A helical minibinder against a Brevundimonas hxlR-type domain

The starting design is an 85-residue helical minibinder that rests its first, second and fourth helices against an HTH hxlR-type domain-containing protein from an unclassified Brevundimonas.

Target sequence: MDTASHHHFHPVDRRVQAGECVVDAALDLIGGKWKGMIVYQLLSAESLRFNALKRHVGDITQRMLTKQLRELEDAGLVSRTVYAEVPPRVEYRLTQAGRGLAPVVAALRDWGETHLRLRATEDAT

Starting design: PSEEEELERVLDLVDDMYIALNEGIIEEEEAREQYLKLLERYMGSEEAEEIVEEVIKNKGLSEEELEKLREMAARIFERALERRR

The predicted pose of the binder on its target:
């Protein structure tokens, strides 16, 4: 959910309000090369610093991770938290909406194990 | 800690400092007081001060500038490592 402080309204919210299939909207929201792995890593470790997240995702550039996190924040799935300890510390975590993706990620993993890994093994036999 | 692990810690401090300054959570003098000593764990005082002052100089700019600050910090850290060899 976008806030009034964002300089543009997220297109997926408008499409759902206009009656588009929510499955299509959800896929557009979390699709792409990196967003699934970022969500997976943040589900696995309550919160992560930027550089730890970059390391866990692997093969992503700093610029691309910044872009992906910005888009996930705009989508309301990720939040950047500045802990006001001394000195302040910054971490990224899933919002409540982002945590709602846990069963989706699990289903994708389970489907992949069943339909992608097993097929590769059978072909090699 | 390995050199890669130390670099990661330095870059995390740059991220923390930049974002805290831009969100108004700390002021410039607090950044000097709180981050300089932590950076000094990984480099000499002159290098640590260079990083802190460059972040302060560039506060309020886009997150693209943070990418440049991280690259600058990595170069300064590498220079400090060469002095230890």
């Amino acid at each position: 959910m976008d806030t009034a402080s964002h300089h543009h309204f997220h297109p997926v919210d408008r499409r759902v309000q206009a009656g588009e299939c929510v499955v299509d909207a959800a896929l557009d929201l979390i699709g792409g090369k990196w967003k699934g792995m970022i969500v997976y890593q943040l589900l696995s470790a309550e919160s992560l610093r930027f550089n730890a997240l970059k390391r866990h995702v692997g093969d992503i550039t700093q610029r691309m991770l910044t872009k992906q996190l910005r888009e996930l924040e705009d989508a309301g799935l990720v939040s950047r938290t500045v802990y006001a300890e001394v000195p302040p510390r910054v971490e990224y975590r899933l919002t409540q909406a982002g945590r709602g993706l846990a069963p989706v990620v699990a289903a994708l993993r389970d489907w992949g194990e069943t339909h992608l890994r097993l097929r590769a093994t059978e072909d090699a036999t | 800690p390995s050199e890669e692990e130390e670099l990661e810690r330095v870059l995390d401090l740059v991220d923390d400092m930049y974002i805290a300054l831009n969100e108004g959570i700390i002021e410039e003098e607090e950044a000097r007081e709180q981050y300089l000593k932590l950076l000094e764990r990984y480099m000499g005082s002159e290098e640590a001060e260079e990083i802190v002052e460059e972040v302060i100089k560039n506060k309020g700019l886009s997150e693209e500038e943070l990418e440049k600050l991280r690259e600058m910090a990595a170069r300064i850290f590498e220079r400090a490592l060469e002095r230890r060899r």

Helix 1 runs past the target's Arg49, Asn51 and Arg55 and on to the strand residues Arg80 and Val90. The following loop and helix 2 gather around the target's Val86–Pro88 loop, while helix 4 faces its Gln62, Arg63 and Arg70. All structures here are computed, and so is every verdict on whether a change helps, harms or maintains binding. Each variant is made from, and compared with, the best design so far, called the template; swaps always refer to binder residues.

Variant 1. L11Q with Y35E is predicted to bind far worse, and the starting design remains the template. Leu11 only grazes the target's Asn51, but Tyr35 lies against target Pro87 and Pro88 and hydrogen bonds to the Pro88 backbone. The variant cannot be placed reliably on the target. Glutamate is probably a poor substitute for an aromatic ring beside prolines, though either swap could be responsible.

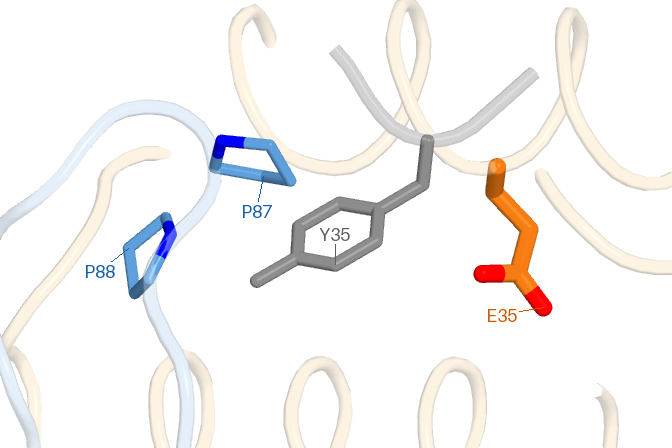
Y35E near target Pro87 and Pro88, laid onto the template's pose, with the old side chain gray, the new one orange and target residues blue. Throughout, dashed lines are the polar contacts of just the one model drawn; the text goes by what most predictions agree on, which may be fewer bonds.

Variant 2. R70I ranks worse and is dropped. The binder's Arg70 reaches from helix 4 to touch the target's Phe50 and Gln62, and hydrogen bonds to Asn51 and Gln62. Isoleucine keeps only a contact with Gln62. A short hydrocarbon branch seems to lack both the reach and the hydrogen-bond donors that this polar patch can use.

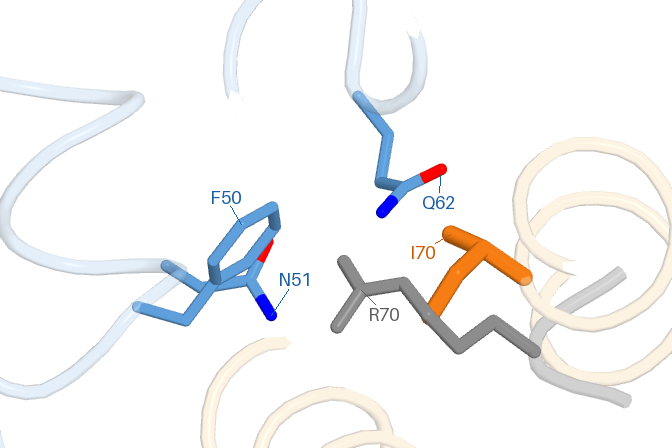
R70I with target Phe50, Asn51 and Gln62.

Variant 3. D12E is expected to reduce affinity sharply and is set aside. Asp12 forms a salt bridge with the target's Arg49 and a hydrogen bond to Asn51. Glutamate preserves the charge, yet no dependable binding mode emerges. The likely lesson is that the carboxylate must sit at just the right distance from the helix, and one extra methylene overshoots.

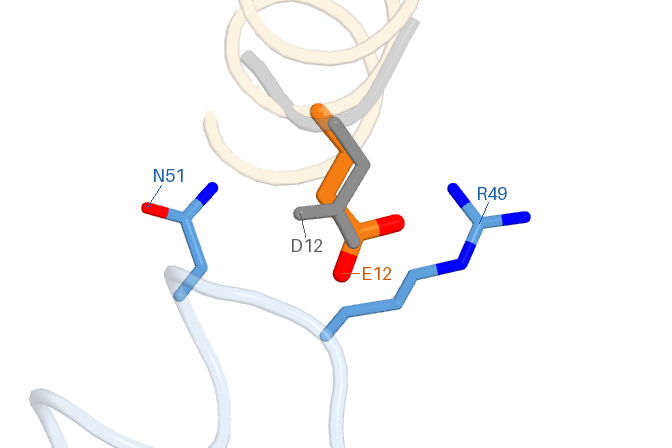
D12E beside target Arg49 and Asn51.

Variant 4. With D16Q the design ranks far worse, so the template stands. Asp16 also pairs with the target's Arg49, while touching Pro88 and Arg89 and hydrogen bonding to the Val90 backbone. The glutamine variant has no trustworthy position on the target. Its side chain is both neutral and longer, and either difference could upset this arrangement.

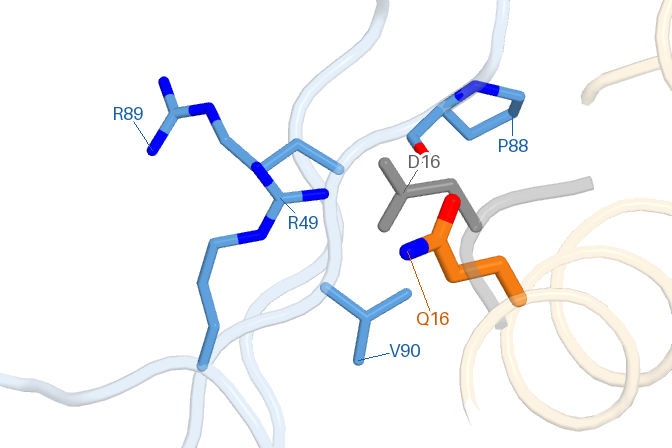
D16Q with target Arg49, Pro88, Arg89 and Val90.

Variant 5. I19L plus A20V is predicted to bind much worse and is not kept. Ile19 rests on the target's Arg80 and Val90, and Ala20 sits against Pro88. Both replacements remain hydrophobic, but the modelled complex becomes uncertain. Perhaps the fit is too snug for a differently branched chain at 19 or extra bulk at 20; the pair does not tell us which.

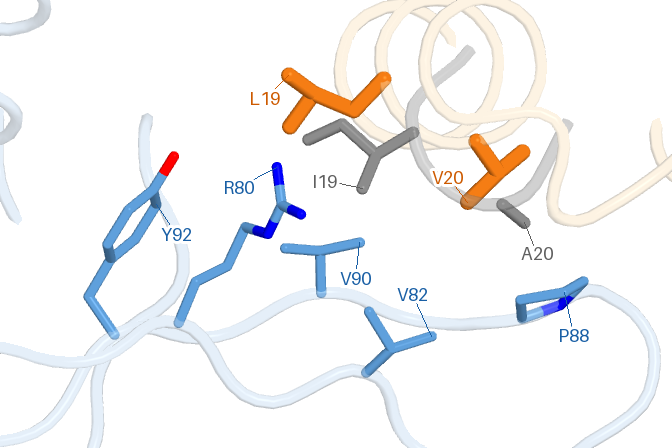
I19L and A20V among target Arg80, Val82, Pro88, Val90 and Tyr92.

Variant 6. D16W also ranks far worse and is discarded. Tryptophan cannot reproduce the aspartate's salt bridge to target Arg49, and it brings a large ring to the spot where a small carboxylate meets the Val90 backbone. With no credible complex to inspect, crowding and lost charge are both plausible explanations.

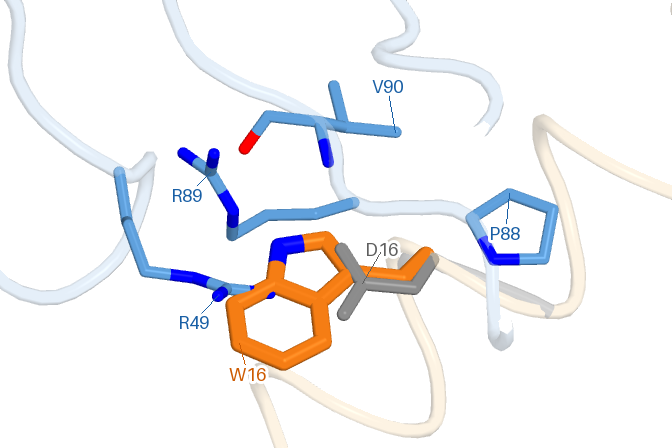
D16W laid onto the template's pose, near target Arg49, Pro88, Arg89 and Val90.

Variant 7. Combining E8R and L11V is expected to reduce affinity greatly, and neither is retained. Glu8 touches the target's Asn51 and forms a salt bridge with Arg55, whereas Leu11 is marginal to the interface. The variant finds no convincing placement. Arginine facing Arg55 would turn attraction into repulsion, although valine, a weaker helix former than leucine, may contribute.

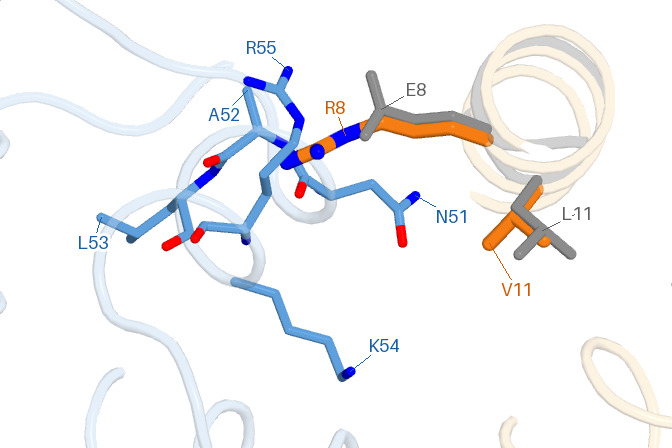
E8R and L11V laid onto the template's pose, beside the target stretch from Asn51 to Arg55.

Variant 8. D12F is predicted to bind far worse, leaving the template unchanged. Phenylalanine offers neither a charge for the target's Arg49 nor a hydrogen-bonding group for Asn51, and the binder's position becomes unreliable. Together with the glutamate result, this suggests that the site needs both the chemistry and the compactness of aspartate.

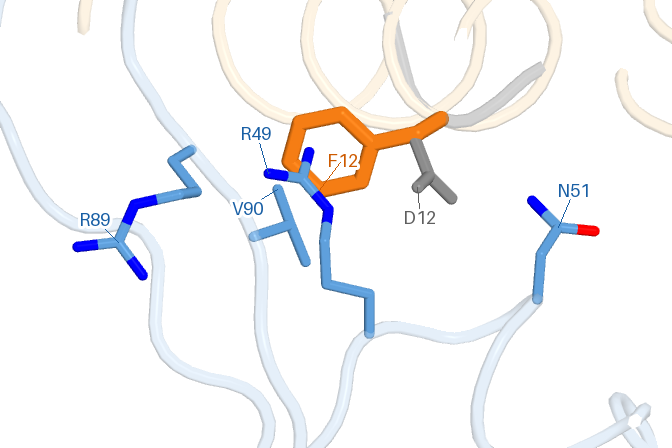
D12F laid onto the template's pose, with target Arg49, Asn51, Arg89 and Val90.

Variant 9. D16E ranks much worse and goes no further. The negative charge is still available to the target's Arg49, but again no well-defined complex results. Charge alone therefore appears insufficient. Glutamine, tryptophan and glutamate all extend farther than aspartate, which may be the right length to meet Arg49 and the Val90 backbone at once.

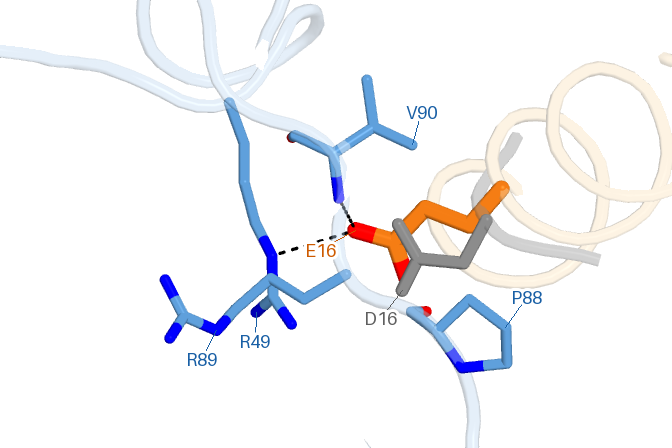
D16E with target Arg49, Pro88, Arg89 and Val90.

Variant 10. For D12Q with E63F, the prediction is far worse binding, and both are dropped. The swaps remove the acid facing the target's Arg49 and, on helix 4, the acid bridging the target's Arg70 and Arg80. The model settles on no clear arrangement. Other swaps at 12 do comparable damage alone, so this says little about Phe63 itself.

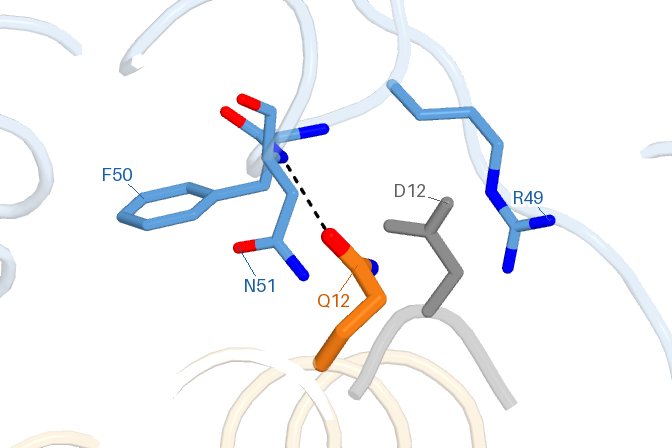
D12Q near target Arg49, Phe50 and Asn51.

Variant 11. D15Y with Q34E is predicted to bind far better and becomes the template. Asp15 scarcely reaches the target's Phe50, Asn51 and Val90. Tyrosine settles against Phe50, Val90 and Tyr92 and hydrogen bonds to Tyr92, while Glu34 keeps the glutamine's contacts with Val86 and Pro87. Elsewhere, binder Leu11 gains a backbone hydrogen bond to Asn51, Glu64 pairs with the target's Arg70, and Glu67 loses its salt bridge to Arg63. The binder's own Arg70 moves near the like-charged target Lys54. Filling a hydrophobic patch with an aromatic ring is the most visible explanation, but Glu34 may also suit this basic surface, and neither swap is tested alone.

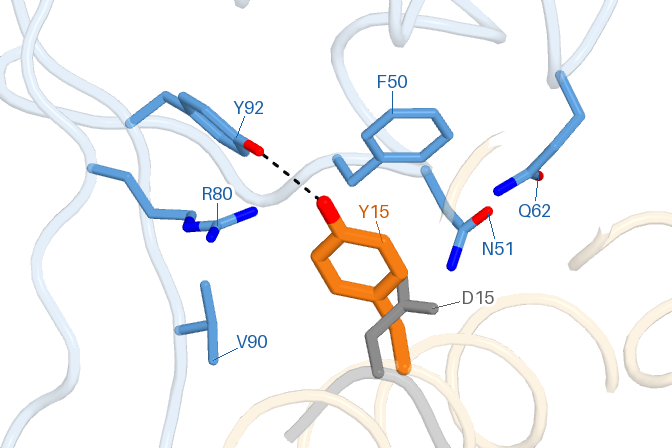
D15Y among target Phe50, Asn51, Gln62, Arg80, Val90 and Tyr92.

Variant 12. E67D is expected to enhance affinity and is carried forward into the new template. Glu67 by now only brushes the target's Gln62, and aspartate does the same. Elsewhere, binder Glu8 loses some close contact with target Arg55 while keeping the salt bridge. These contacts do not explain the gain.

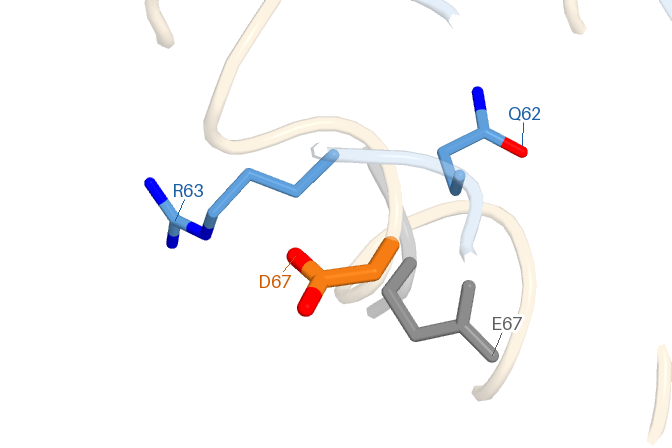
E67D beside target Gln62 and Arg63.

Variant 13. Y15W with Y35L ranks far worse and is not adopted. Tryptophan touches the target's Phe50 and Gln62 but gives up Val90 and Tyr92, including the hydrogen bond. Leu35 makes no lasting target contact, and binder Ile25 and Glu34 lose their hold on Pro88 and Pro87 respectively. New contacts from binder Asp16 to Val90 and Met17 to Pro88 apparently do not compensate. Both tyrosine sites are disturbed, so the blame cannot be divided.

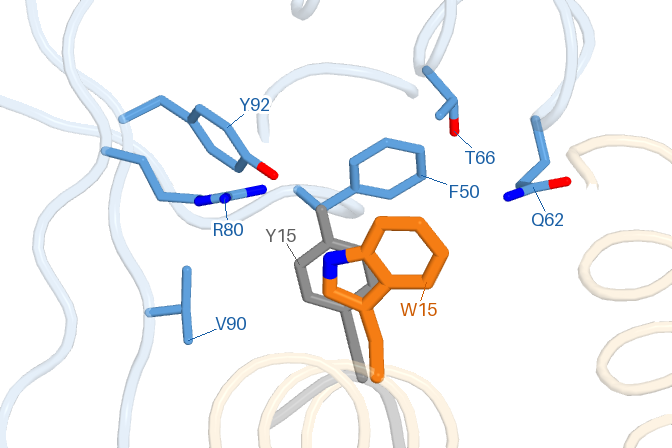
Y15W with target Phe50, Gln62, Thr66, Arg80, Val90 and Tyr92.

Variant 14. E63Y is expected to reduce affinity markedly, and the template holds. Tyrosine lies against the target's Thr66 and Arg70, but the glutamate's salt bridges to Arg70 and Arg80 are gone. Around target Asn51, hydrogen bonds from binder Leu11 and Arg70 give way to added contact from Asp12. Between these arginines, a ring seems a poor trade for a negative charge.

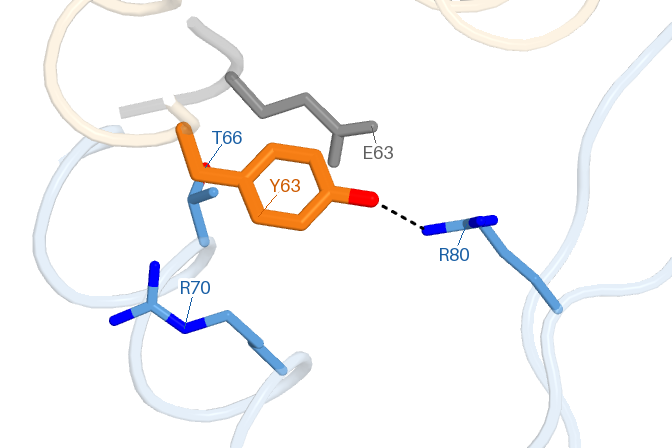
E63Y with target Thr66, Arg70 and Arg80.

Variant 15. D12E with E63D is predicted to bind much worse and is set aside. Both charges survive, but the acid facing the target's Arg49 grows longer and the one between its Arg70 and Arg80 grows shorter. No reliable complex forms in the model. D12E alone has that effect on the starting design, so whether position 63 tolerates aspartate remains open.

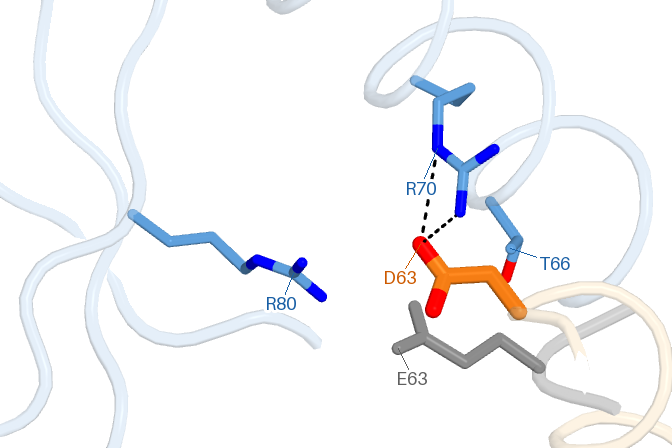
E63D near target Thr66, Arg70 and Arg80.

Variant 16. E8Q ranks worse and is not kept. Glutamine still touches the target's Arg55 and hydrogen bonds to it, but the salt bridge and the Asn51 contact disappear. On helix 4, Glu64 and Leu66 pick up contacts with target Arg63 and Gln62 respectively. A neutral amide appears to be only a partial substitute for an acid here, consistent with the earlier variant carrying Arg8.

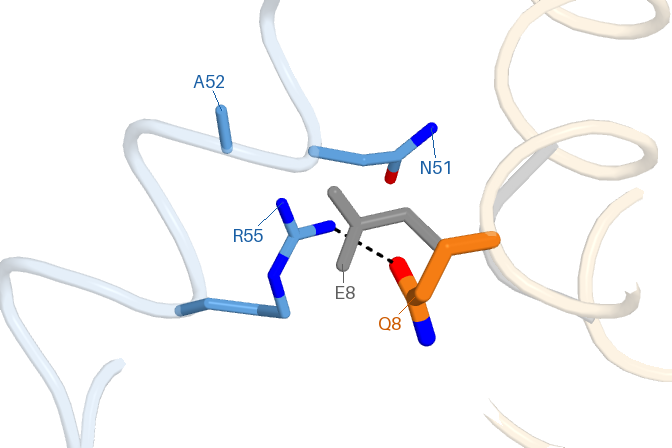
E8Q beside target Asn51, Ala52 and Arg55.

Variant 17. Far worse binding is predicted for E64W with L66I, and both are dropped. Trp64 leans on the target's Arg63 instead of forming the glutamate's salt bridge to Arg70, and Ile66 loses the leucine's faint contact with Gln62. Binder Leu11 and Arg70 lose their hydrogen bonds to target Asn51, although Asp12 gains one to its backbone and Tyr15 gains one to Arg80. Losing the acid may matter most, but isoleucine could also disturb the seating of helix 4.

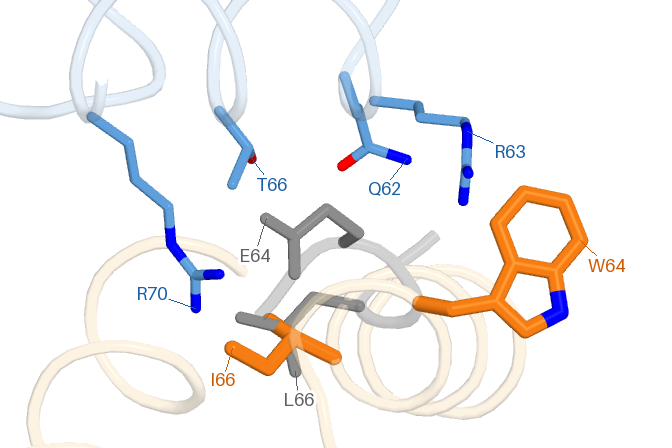
E64W and L66I with target Gln62, Arg63, Thr66 and Arg70.

Variant 18. I25L with E34I ranks far worse, so the template stays. Ile25 fits against the target's Val82 and Pro88, and Glu34 against Val86 and Pro87. The variant's placement is too uncertain to read new contacts. Altered branching at 25 or the loss of a polar side chain at 34 might unsettle the grip on this loop.

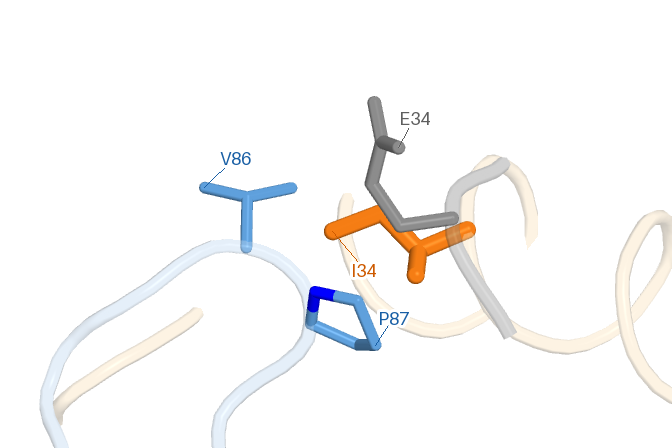
E34I near target Val86 and Pro87.

The best design overall is variant 12, which carries D15Y, Q34E and E67D. It is predicted to bind far better than the start, with a confidently modelled interface.

Final design: PSEEEELERVLDLVYDMYIALNEGIIEEEEAREEYLKLLERYMGSEEAEEIVEEVIKNKGLSEEELDKLREMAARIFERALERRR

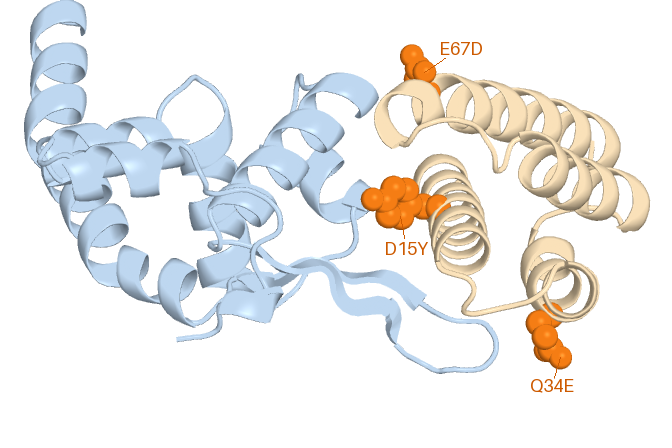
The final complex, with the target pale blue, the binder pale orange and side chains that differ from the start as orange spheres.

Against this target, the predictions favor well-placed acids facing its arginines. The binder's Asp12 and Asp16 converge on target Arg49, and even glutamate fares badly at either position. Glutamate is favored at 8, opposite Arg55, and at 63, between the target's Arg70 and Arg80, with weaker evidence for Glu64. Binder position 70 does better with arginine, which hydrogen bonds to Asn51 and Gln62, than with isoleucine. Aspartate is preferred over glutamate at 67, for no evident structural reason.

The predictions also favor close-fitting rings and aliphatic side chains on the target's nonpolar patches: Tyr15 against Phe50, Val90 and Tyr92, Ile19 on Val90, and Ala20, Ile25, Glu34 and Tyr35 around the Val86–Pro88 loop. These preferences come from paired swaps, so each is less certain individually. What the predictions argue against is lengthening the aspartates at 12 and 16, neutralizing the acids that pair with arginines, trading them for bulky aromatics, or assuming that one hydrophobic shape can stand in for another.